A binder to this site on Pseudomonas quinol monooxygenase YgiN has to deal with two kinds of chemistry at once. The surface is built mostly from helices and strands, with hydrophobic side chains lying among charged and polar ones. Covering the hydrophobic groups generally pays, while taking water away from the polar ones costs energy unless they find new partners.

The target sequence is: MNVQSASRVVLVHTHEHLLADCGQLLRDSVDLANDDAGCVDCQLHSDAPGLGRWIIQGVWLSEDSMRMSVERVFQPLFDGLIASNALLSIRVCQDERTAGVFEDKPNHAAFDTFF

The starting binder is a nanobody (VHH): QVQLQESGGGLVQPGGSLRLSCAASGFTFSSNSMYWVRQAPEKGLEWVSTINSRGDTKYYKDSVKGRFTVSRDNAKNTLYLQMNSLKPEDAAQYYCAKTPDFGDVPEGDEELFEYRGQGTQVTVSS

A model of the two together, with the target as the first chain:
């Protein structure tokens, strides 16, 4: 008996100076997430590649499967991006309408102060 | 609702030591990376240290590496920062924090380090 699937949209904004490195890390992480047995599909998109704006879209068989992917794959990804001064913001949404377009300035200003 | 409460700050002389604690509730602490960030007067938030959920991977800002040690006790839902060889530039309000994770995050926008406590003041003076 399958439980209700879980889906998320994650908006990731990385520094423009690190686009190639960040893009590779994000793609590698999405590839790793797709290896999880409970991951139905995980995709990486870039809606503004010159501006370091990335979208991760994921669907899992269950909330538990999603939590396993987060712990194994995505939390280490974000930890590393923060530690390398590459991450400007993260927004987590449950559907594409709430994901919107990158428009928020407060996260950007706070993160810039770190680096 | 996420609750984080920092403690253990105080006044020390240069070269002194302090141990900060952060009590966590309202989320699954053992499934989350945790962060120490700090804010000095006239400056924004500055990332200091990260520890992963299991506590086996740790990151430090270069200026504190070798002097600060982050640790956690998942049985007590508590995060720690041991600060040794303190310098005047380490003086700040220190916060423990978490980032959004998309496993537990409610619907809506959540920002980097939005989840943090009231902080604890570290003052370093002769």
């Amino acid at each position: 008996m399958n439980v209700q699937s879980a889906s998320r949209v994650v908006l990731v904004h990385t520094h423009e100076h690190l686009l190639a490195d960040c893009g590779q890390l994000l793609r590698d992480s999405v590839d790793l997430a797709n290896d999880d047995a409970g991951c139905v599909d995980c995709q990486l998109h870039s809606d503004a590649p010159g501006l370091g704006r990335w979208i991760i879209q994921g669907v899992w068989l269950s909330e538990d499967s999603m939590r396993m992917s987060v712990e194994r794959v995505f939390q280490p990804l974000f930890d590393g991006l923060i530690a390398s001064n590459a991450l400007l913001s993260i927004r987590v949404c449950q559907d594409e309408r709430t994901a919107g377009v990158f428009e928020d300035k407060p996260n950007h200003a706070a993160f810039d102060t770190f680096f | 609702q996420v609750q984080l409460q920092e403690s253990g700050g105080g006044l020390v002389q240069p070269g002194g030591s302090l141990r900060l604690s952060c009590a966590a509730s309202g989320f699954t602490f053992s499934s989350n990376s945790m962060y120490w960030v700090r804010q000095a007067p006239e400056k924004g938030l500055e990332w200091v240290s990260t520890i992963n959920s299991r506590g086996d991977t740790k990151y430090y800002k270069d200026s504190v590496k070798g002097r600060f040690t982050v640790s956690r006790d998942n049985a007590k839902n508590t995060l720690y920062l041991q600060m040794n060889s303190l310098k005047p530039e380490d003086a700040a309000q220190y916060y423990c924090a978490k980032t959004p994770d998309f496993g537990d995050v409610p619907e809506g926008d959540e920002e980097l380090f939005e989840y943090r406590g009231q902080g604890t003041q570290v003052t370093v003076s002769s």

All structures and binding changes here come from computation, with nothing measured at the bench. Numbering is sequential along each chain and follows no antibody scheme. Each variant is built on, and compared with, the best design so far, which I call the reference.

In the starting model, the binder's Ser33 and Tyr35 in CDR1 hydrogen-bond to target Asp79, while framework Trp47 and CDR2 Thr50 and Tyr59 lie against the same helical stretch. In CDR3, Phe102 sits among hydrophobic target side chains, and Leu112 and Phe113 meet target Ile82.

The first variant, p.Gly103Tyr in CDR3, ranks about the same as the reference. The glycine only grazes target Arg8, Glu63, Met66 and Arg67, whereas the tyrosine rests against Arg67. Other contacts appear too, including a main-chain hydrogen bond between binder Glu110 and target Val92. It is unclear why these additions bring no predicted gain, and Gly103 stays.

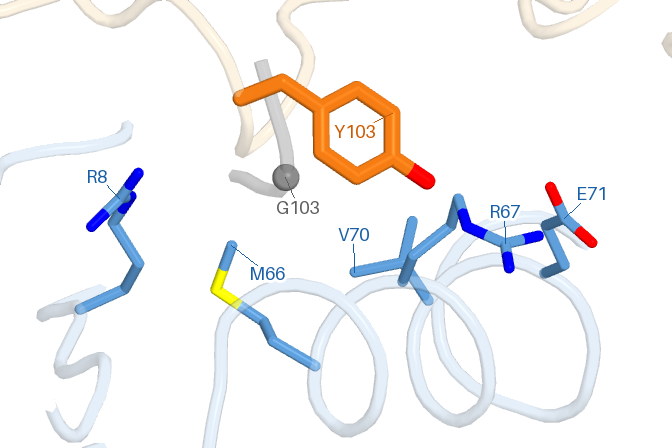
The p.Gly103Tyr site, with the old residue in gray, the new one in orange, and target Arg8, Met66, Arg67, Val70 and Glu71 in blue. The close-ups each come from a single predicted structure, whose polar contacts are dashed; some don't hold up in repeat predictions, and the text doesn't count them.

Pairing p.Gly108Ser with p.Leu112Ile, both in CDR3, is predicted to be tolerated, with no clear benefit. Ser108 brushes target Arg91, where the glycine has no lasting partner. Ile112 keeps leucine's contacts with target Ile82 and Leu87 but trades target Phe111 for Leu88 and Ser89. The binder shifts, bringing its Pro100 onto target Ile90 and taking its Phe102 off target Phe78. Gains and losses may simply cancel, and neither mutation is kept.

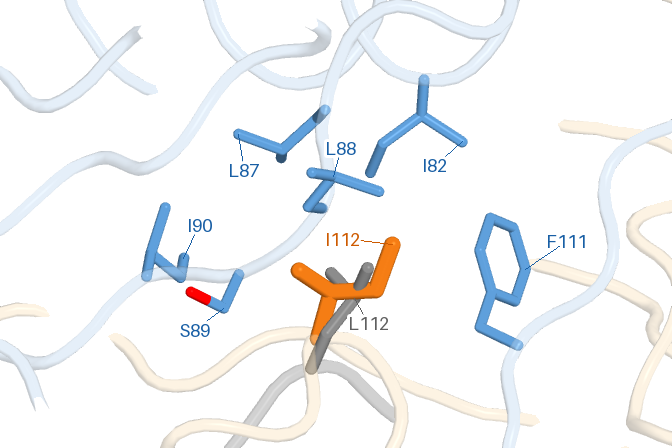
The p.Leu112Ile site with target Ile82, Leu87, Leu88, Ser89, Ile90 and Phe111.

With p.Ser31Tyr in CDR1 and p.Thr99Leu in CDR3, predicted affinity is higher. Ser31 has no consistent contact, but Tyr31 lies against target Arg67 and makes a backbone hydrogen bond with target Gln75. Position 99 gives up threonine's hydrogen bond to Gln75 for hydrophobic contact with target Phe78 and Ile82. The binder also resettles, and its Ser33 now hydrogen-bonds to Gln75. An aromatic ring suits an arginine neighbor and leucine suits a nonpolar patch, so either mutation could be responsible. Both enter the reference.

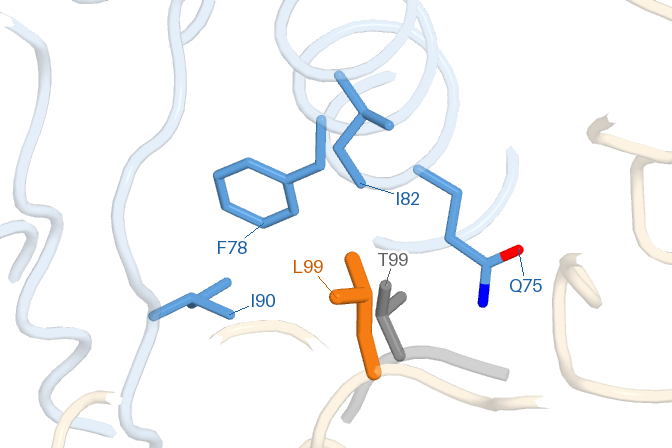
The p.Thr99Leu site with target Gln75, Phe78, Ile82 and Ile90.

The combination of p.Arg54Glu in CDR2 and p.Leu99Val in CDR3 is favored by the calculation. The local contacts do not explain this. Arg54's salt bridge with target Glu71 gives way to neighboring negative charges, and the shorter Val99 loses target Phe78 and hardly reaches Ile82. Elsewhere, binder Ser53 gains hydrogen bonding to target Gln75, which may compensate, although binder Phe102 loses contact with target Val92. The pair is carried forward.

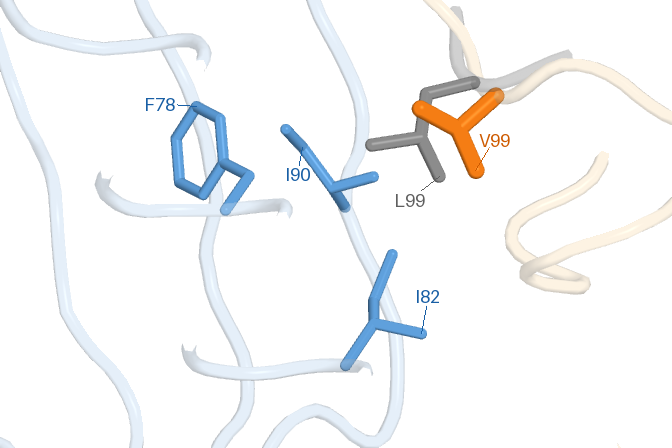
The p.Leu99Val site with target Phe78, Ile82 and Ile90.

Next, p.Phe102Thr in CDR3 is predicted to impair binding severely. In the reference, this phenylalanine makes a backbone hydrogen bond with target Arg8 and nestles among Arg8, Val10, Trp60, Met66, Val70, Phe74 and Phe78. The variant cannot be placed reliably on the target, so there are no new contacts to read. A small, partly polar threonine probably leaves much of this hydrophobic pocket empty. Phe102 is retained.

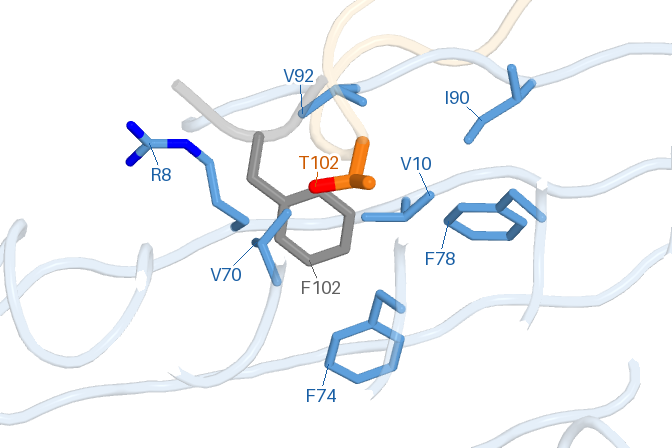
The p.Phe102Thr variant laid onto the reference pose, with target Arg8, Val10, Val70, Phe74, Phe78, Ile90 and Val92.

Further along CDR3, p.Glu110Ile leaves predicted affinity essentially unchanged. The glutamate lies against target Arg91, while the isoleucine makes only glancing contact with target Ile90. Despite their opposite charges, Glu110 and Arg91 form no modelled salt bridge, which may be why little is lost. The reference stays as it is.

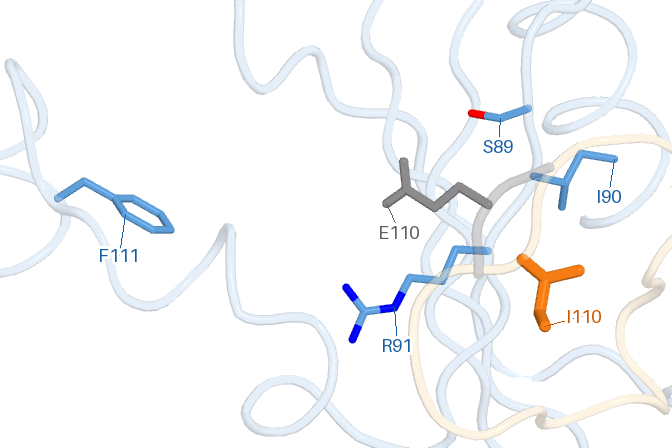
The p.Glu110Ile site with target Ser89, Ile90, Arg91 and Phe111.

A variant carrying p.Tyr31Thr in CDR1 and p.Asp101Lys in CDR3 ranks far worse. It removes the ring that rests on target Arg67 and reverses the charge of a residue that only skims target Val92. No dependable binding geometry emerges. The lost ring is a plausible cause, but a residue with little target contact can still shape its loop, so the blame cannot be assigned. Both mutations are dropped.

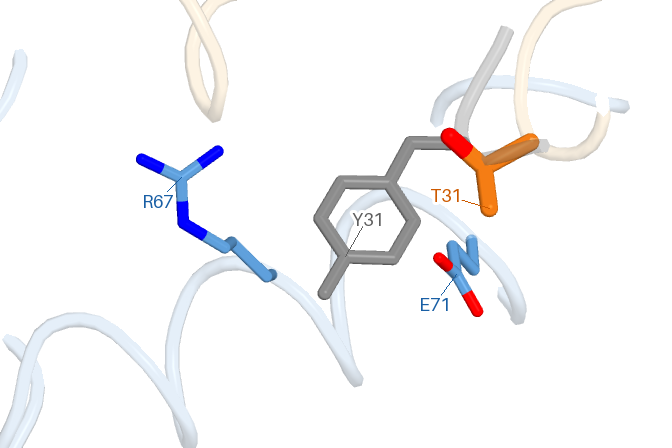
The p.Tyr31Thr site with target Arg67 and Glu71.

Together, p.Tyr35Ala in CDR1 and p.Leu112Val in CDR3 are predicted to be highly damaging. Tyr35 offers a hydrogen bond to target Asp79 and packing against Ile82, while Leu112 covers target Ile82 and Leu87. Shortening both probably uncovers Ile82 and deprives Asp79 of a partner. The variant's placement is too uncertain to confirm that, and the two effects cannot be separated. The reference is unchanged.

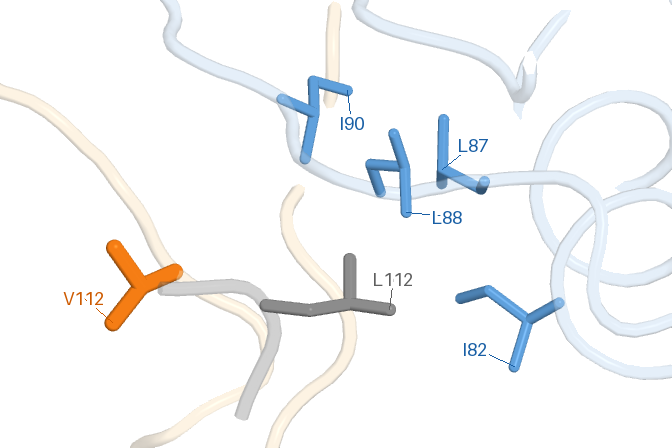
The variant containing p.Leu112Val laid onto the reference pose, with target Ile82, Leu87, Leu88 and Ile90.

Combining p.Tyr59Leu in CDR2 with p.Phe102Val in CDR3 is strongly disfavored by the calculation. The binder loses the ring that lies over target Asp79 and Ala83 along with the ring in the hydrophobic pocket, and no convincing complex is predicted. Given the threonine result, valine may be too small for position 102 despite being nonpolar, although the mutation at 59 could also contribute. Neither is adopted.

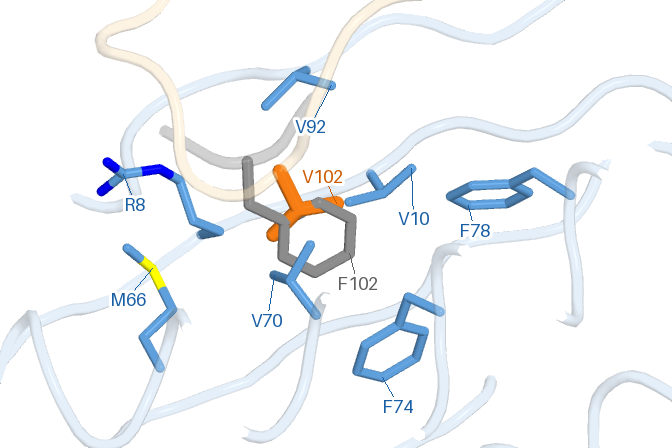
The p.Phe102Val site with target Arg8, Val10, Met66, Val70, Phe74, Phe78 and Val92.

For p.Tyr31Ser in CDR1 plus p.Glu54Arg in CDR2, predicted affinity is much lower. Ser31 keeps the backbone hydrogen bond with target Gln75 but loses the packing against target Arg67. Arg54 removes the like-charge pairing with target Glu71 yet finds no stable partner, and binder Ser53 loses its backbone hydrogen bond with Gln75. A new contact between binder Leu112 and target Ile90 apparently does not make up for this, and the variant is set aside.

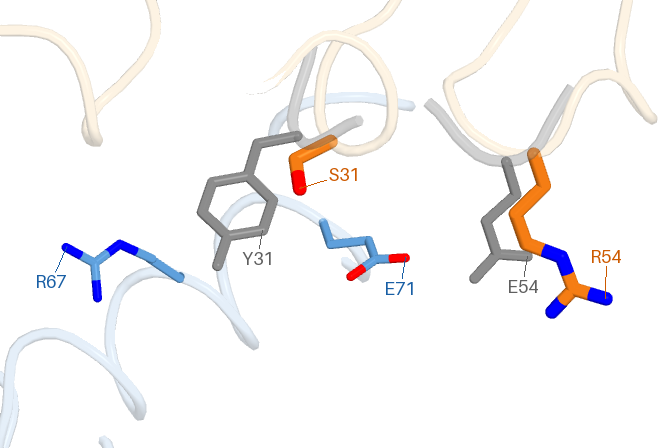
The p.Tyr31Ser and p.Glu54Arg sites with target Arg67 and Glu71.

On its own, p.Glu54Arg ranks better and becomes the reference. A negative charge beside target Glu71 is replaced by a salt bridge to it, a straightforward electrostatic explanation.

This also helps untangle earlier pairs. The previous variant differs from this one only at position 31, so its large drop points to the loss of Tyr31, which may help hold the binder where Arg54 can reach Glu71. Likewise, the new reference differs from the earlier Tyr31/Leu99 design only by Val99. That suggests valine supplies the gain when it arrives alongside Glu54.

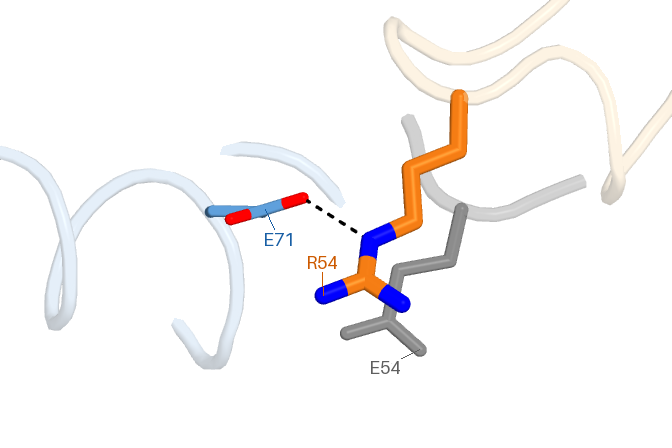
The p.Glu54Arg site with target Glu71.

Back in CDR3, p.Leu112Phe is predicted to impair binding greatly. Leucine fits against target Ile82 and Leu87, whereas the phenylalanine variant has no trustworthy position on the target. Since isoleucine is tolerated in an earlier background, the likely problem is the size and rigid shape of the ring. Leu112 remains.

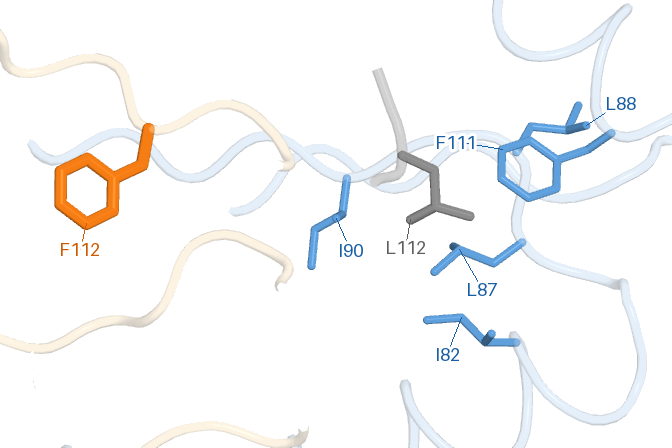
The p.Leu112Phe variant laid onto the reference pose, with target Ile82, Leu87, Leu88, Ile90 and Phe111.

The CDR2 mutation p.Ser53Tyr ranks worse. Serine hydrogen-bonds to target Gln75, while tyrosine instead leans on target Glu71. The salt bridge from binder Arg54 to Glu71 disappears, as does the packing of binder Ser33 against Gln75 and of binder Val105 against target Val92. The bulky ring seems to disturb a polar network that serine fits neatly, and it is not kept.

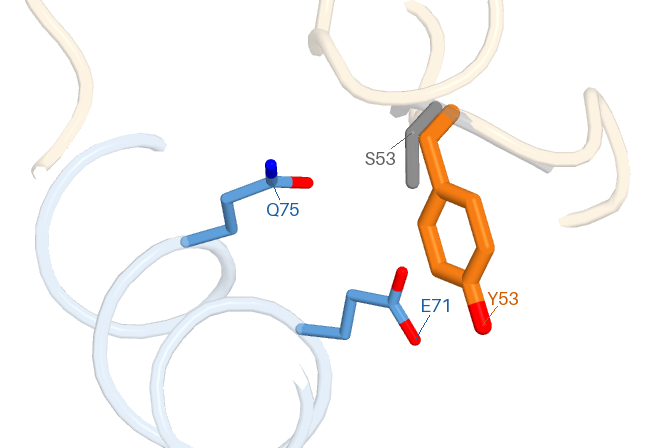
The p.Ser53Tyr site with target Glu71 and Gln75.

In CDR1, p.Ser33Gly lowers predicted affinity sharply. Ser33 hydrogen-bonds to target Gln75 and Asp79, and glycine, lacking the hydroxyl, maintains no contact. The binder moves, separating its Tyr31 from target Arg67 and Gln75 and its Thr50 from Asp79. New contacts, such as a backbone hydrogen bond between binder Trp47 and target Asn85, do not rescue the ranking. The serine appears to help align the binder on the helix, though glycine's flexibility may also matter. Ser33 stays.

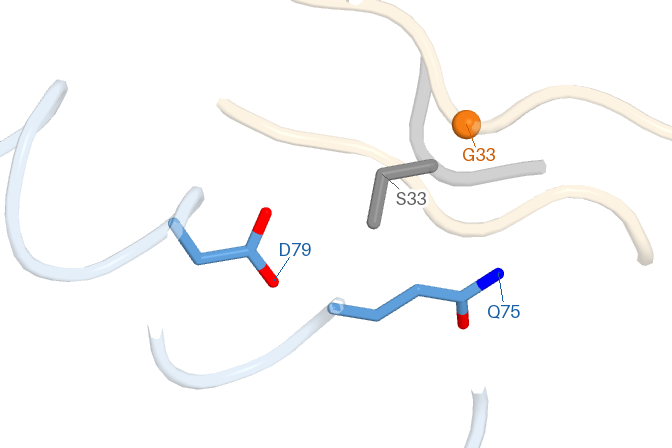
The p.Ser33Gly site with target Gln75 and Asp79.

In CDR3, p.Asp109Gly is predicted to improve binding. The aspartate rests against target Arg91, whereas the glycine forms a hydrogen bond with target Ile90, main chain to main chain. Binder Pro100 and Phe102 gain contact with target Val92, and binder Gly103 gains a backbone hydrogen bond with target Arg8, though Phe102 leaves target Trp60. Glycine allows backbone angles that other residues resist, which may let the loop settle along the target strand. This mutation is kept.

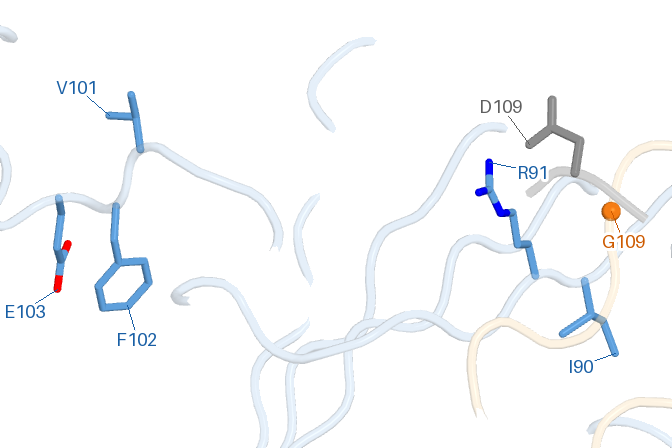
The binder's p.Asp109Gly site with the target's Ile90, Arg91, Val101, Phe102 and Glu103.

That variant is the best overall. It differs from the start by p.Ser31Tyr, p.Thr99Val and p.Asp109Gly, ranks far better than the start, and has a confidently predicted interface.

Its sequence is: QVQLQESGGGLVQPGGSLRLSCAASGFTFSYNSMYWVRQAPEKGLEWVSTINSRGDTKYYKDSVKGRFTVSRDNAKNTLYLQMNSLKPEDAAQYYCAKVPDFGDVPEGGEELFEYRGQGTQVTVSS

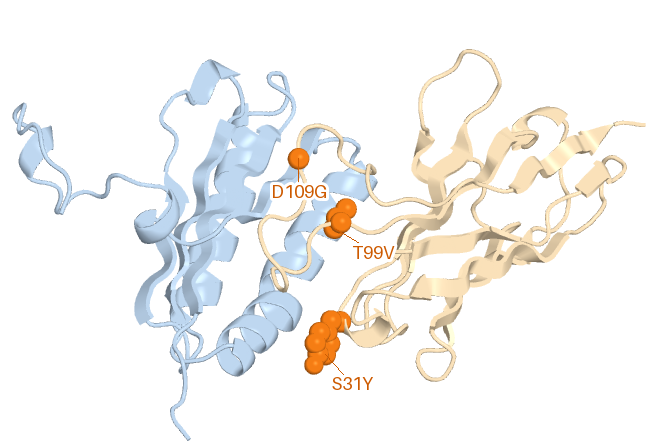
The whole final complex, with the target in pale blue, the binder in pale orange, and side chains that differ from the start as orange spheres.

Along the target's polar helical surface, the predictions favor small hydrogen-bonding side chains: binder Ser33 for target Gln75 and Asp79, and binder Ser53 for Gln75. Beside them, they favor an aromatic Tyr31 against target Arg67 and, with that tyrosine present, a positive Arg54 opposite target Glu71. Binder Tyr35 and Tyr59 look worth preserving, although each is only mutated as part of a pair.

On the hydrophobic surface, they favor a large aromatic at binder position 102, in the pocket around target Val10, Val70, Phe74 and Phe78. They also favor a compact valine at 99 and a leucine-sized aliphatic at 112, the latter against target Ile82 and Leu87. Glycine is preferred to aspartate at 109, where CDR3 pairs its backbone with the target strand at Ile90 and Val92. The mutations tried at binder positions 103, 108 and 110 make little predicted difference. What the calculations argue against is shrinking binder residue 31 or 102, removing the hydroxyl at 33, or putting a bulky ring at 53 or 112.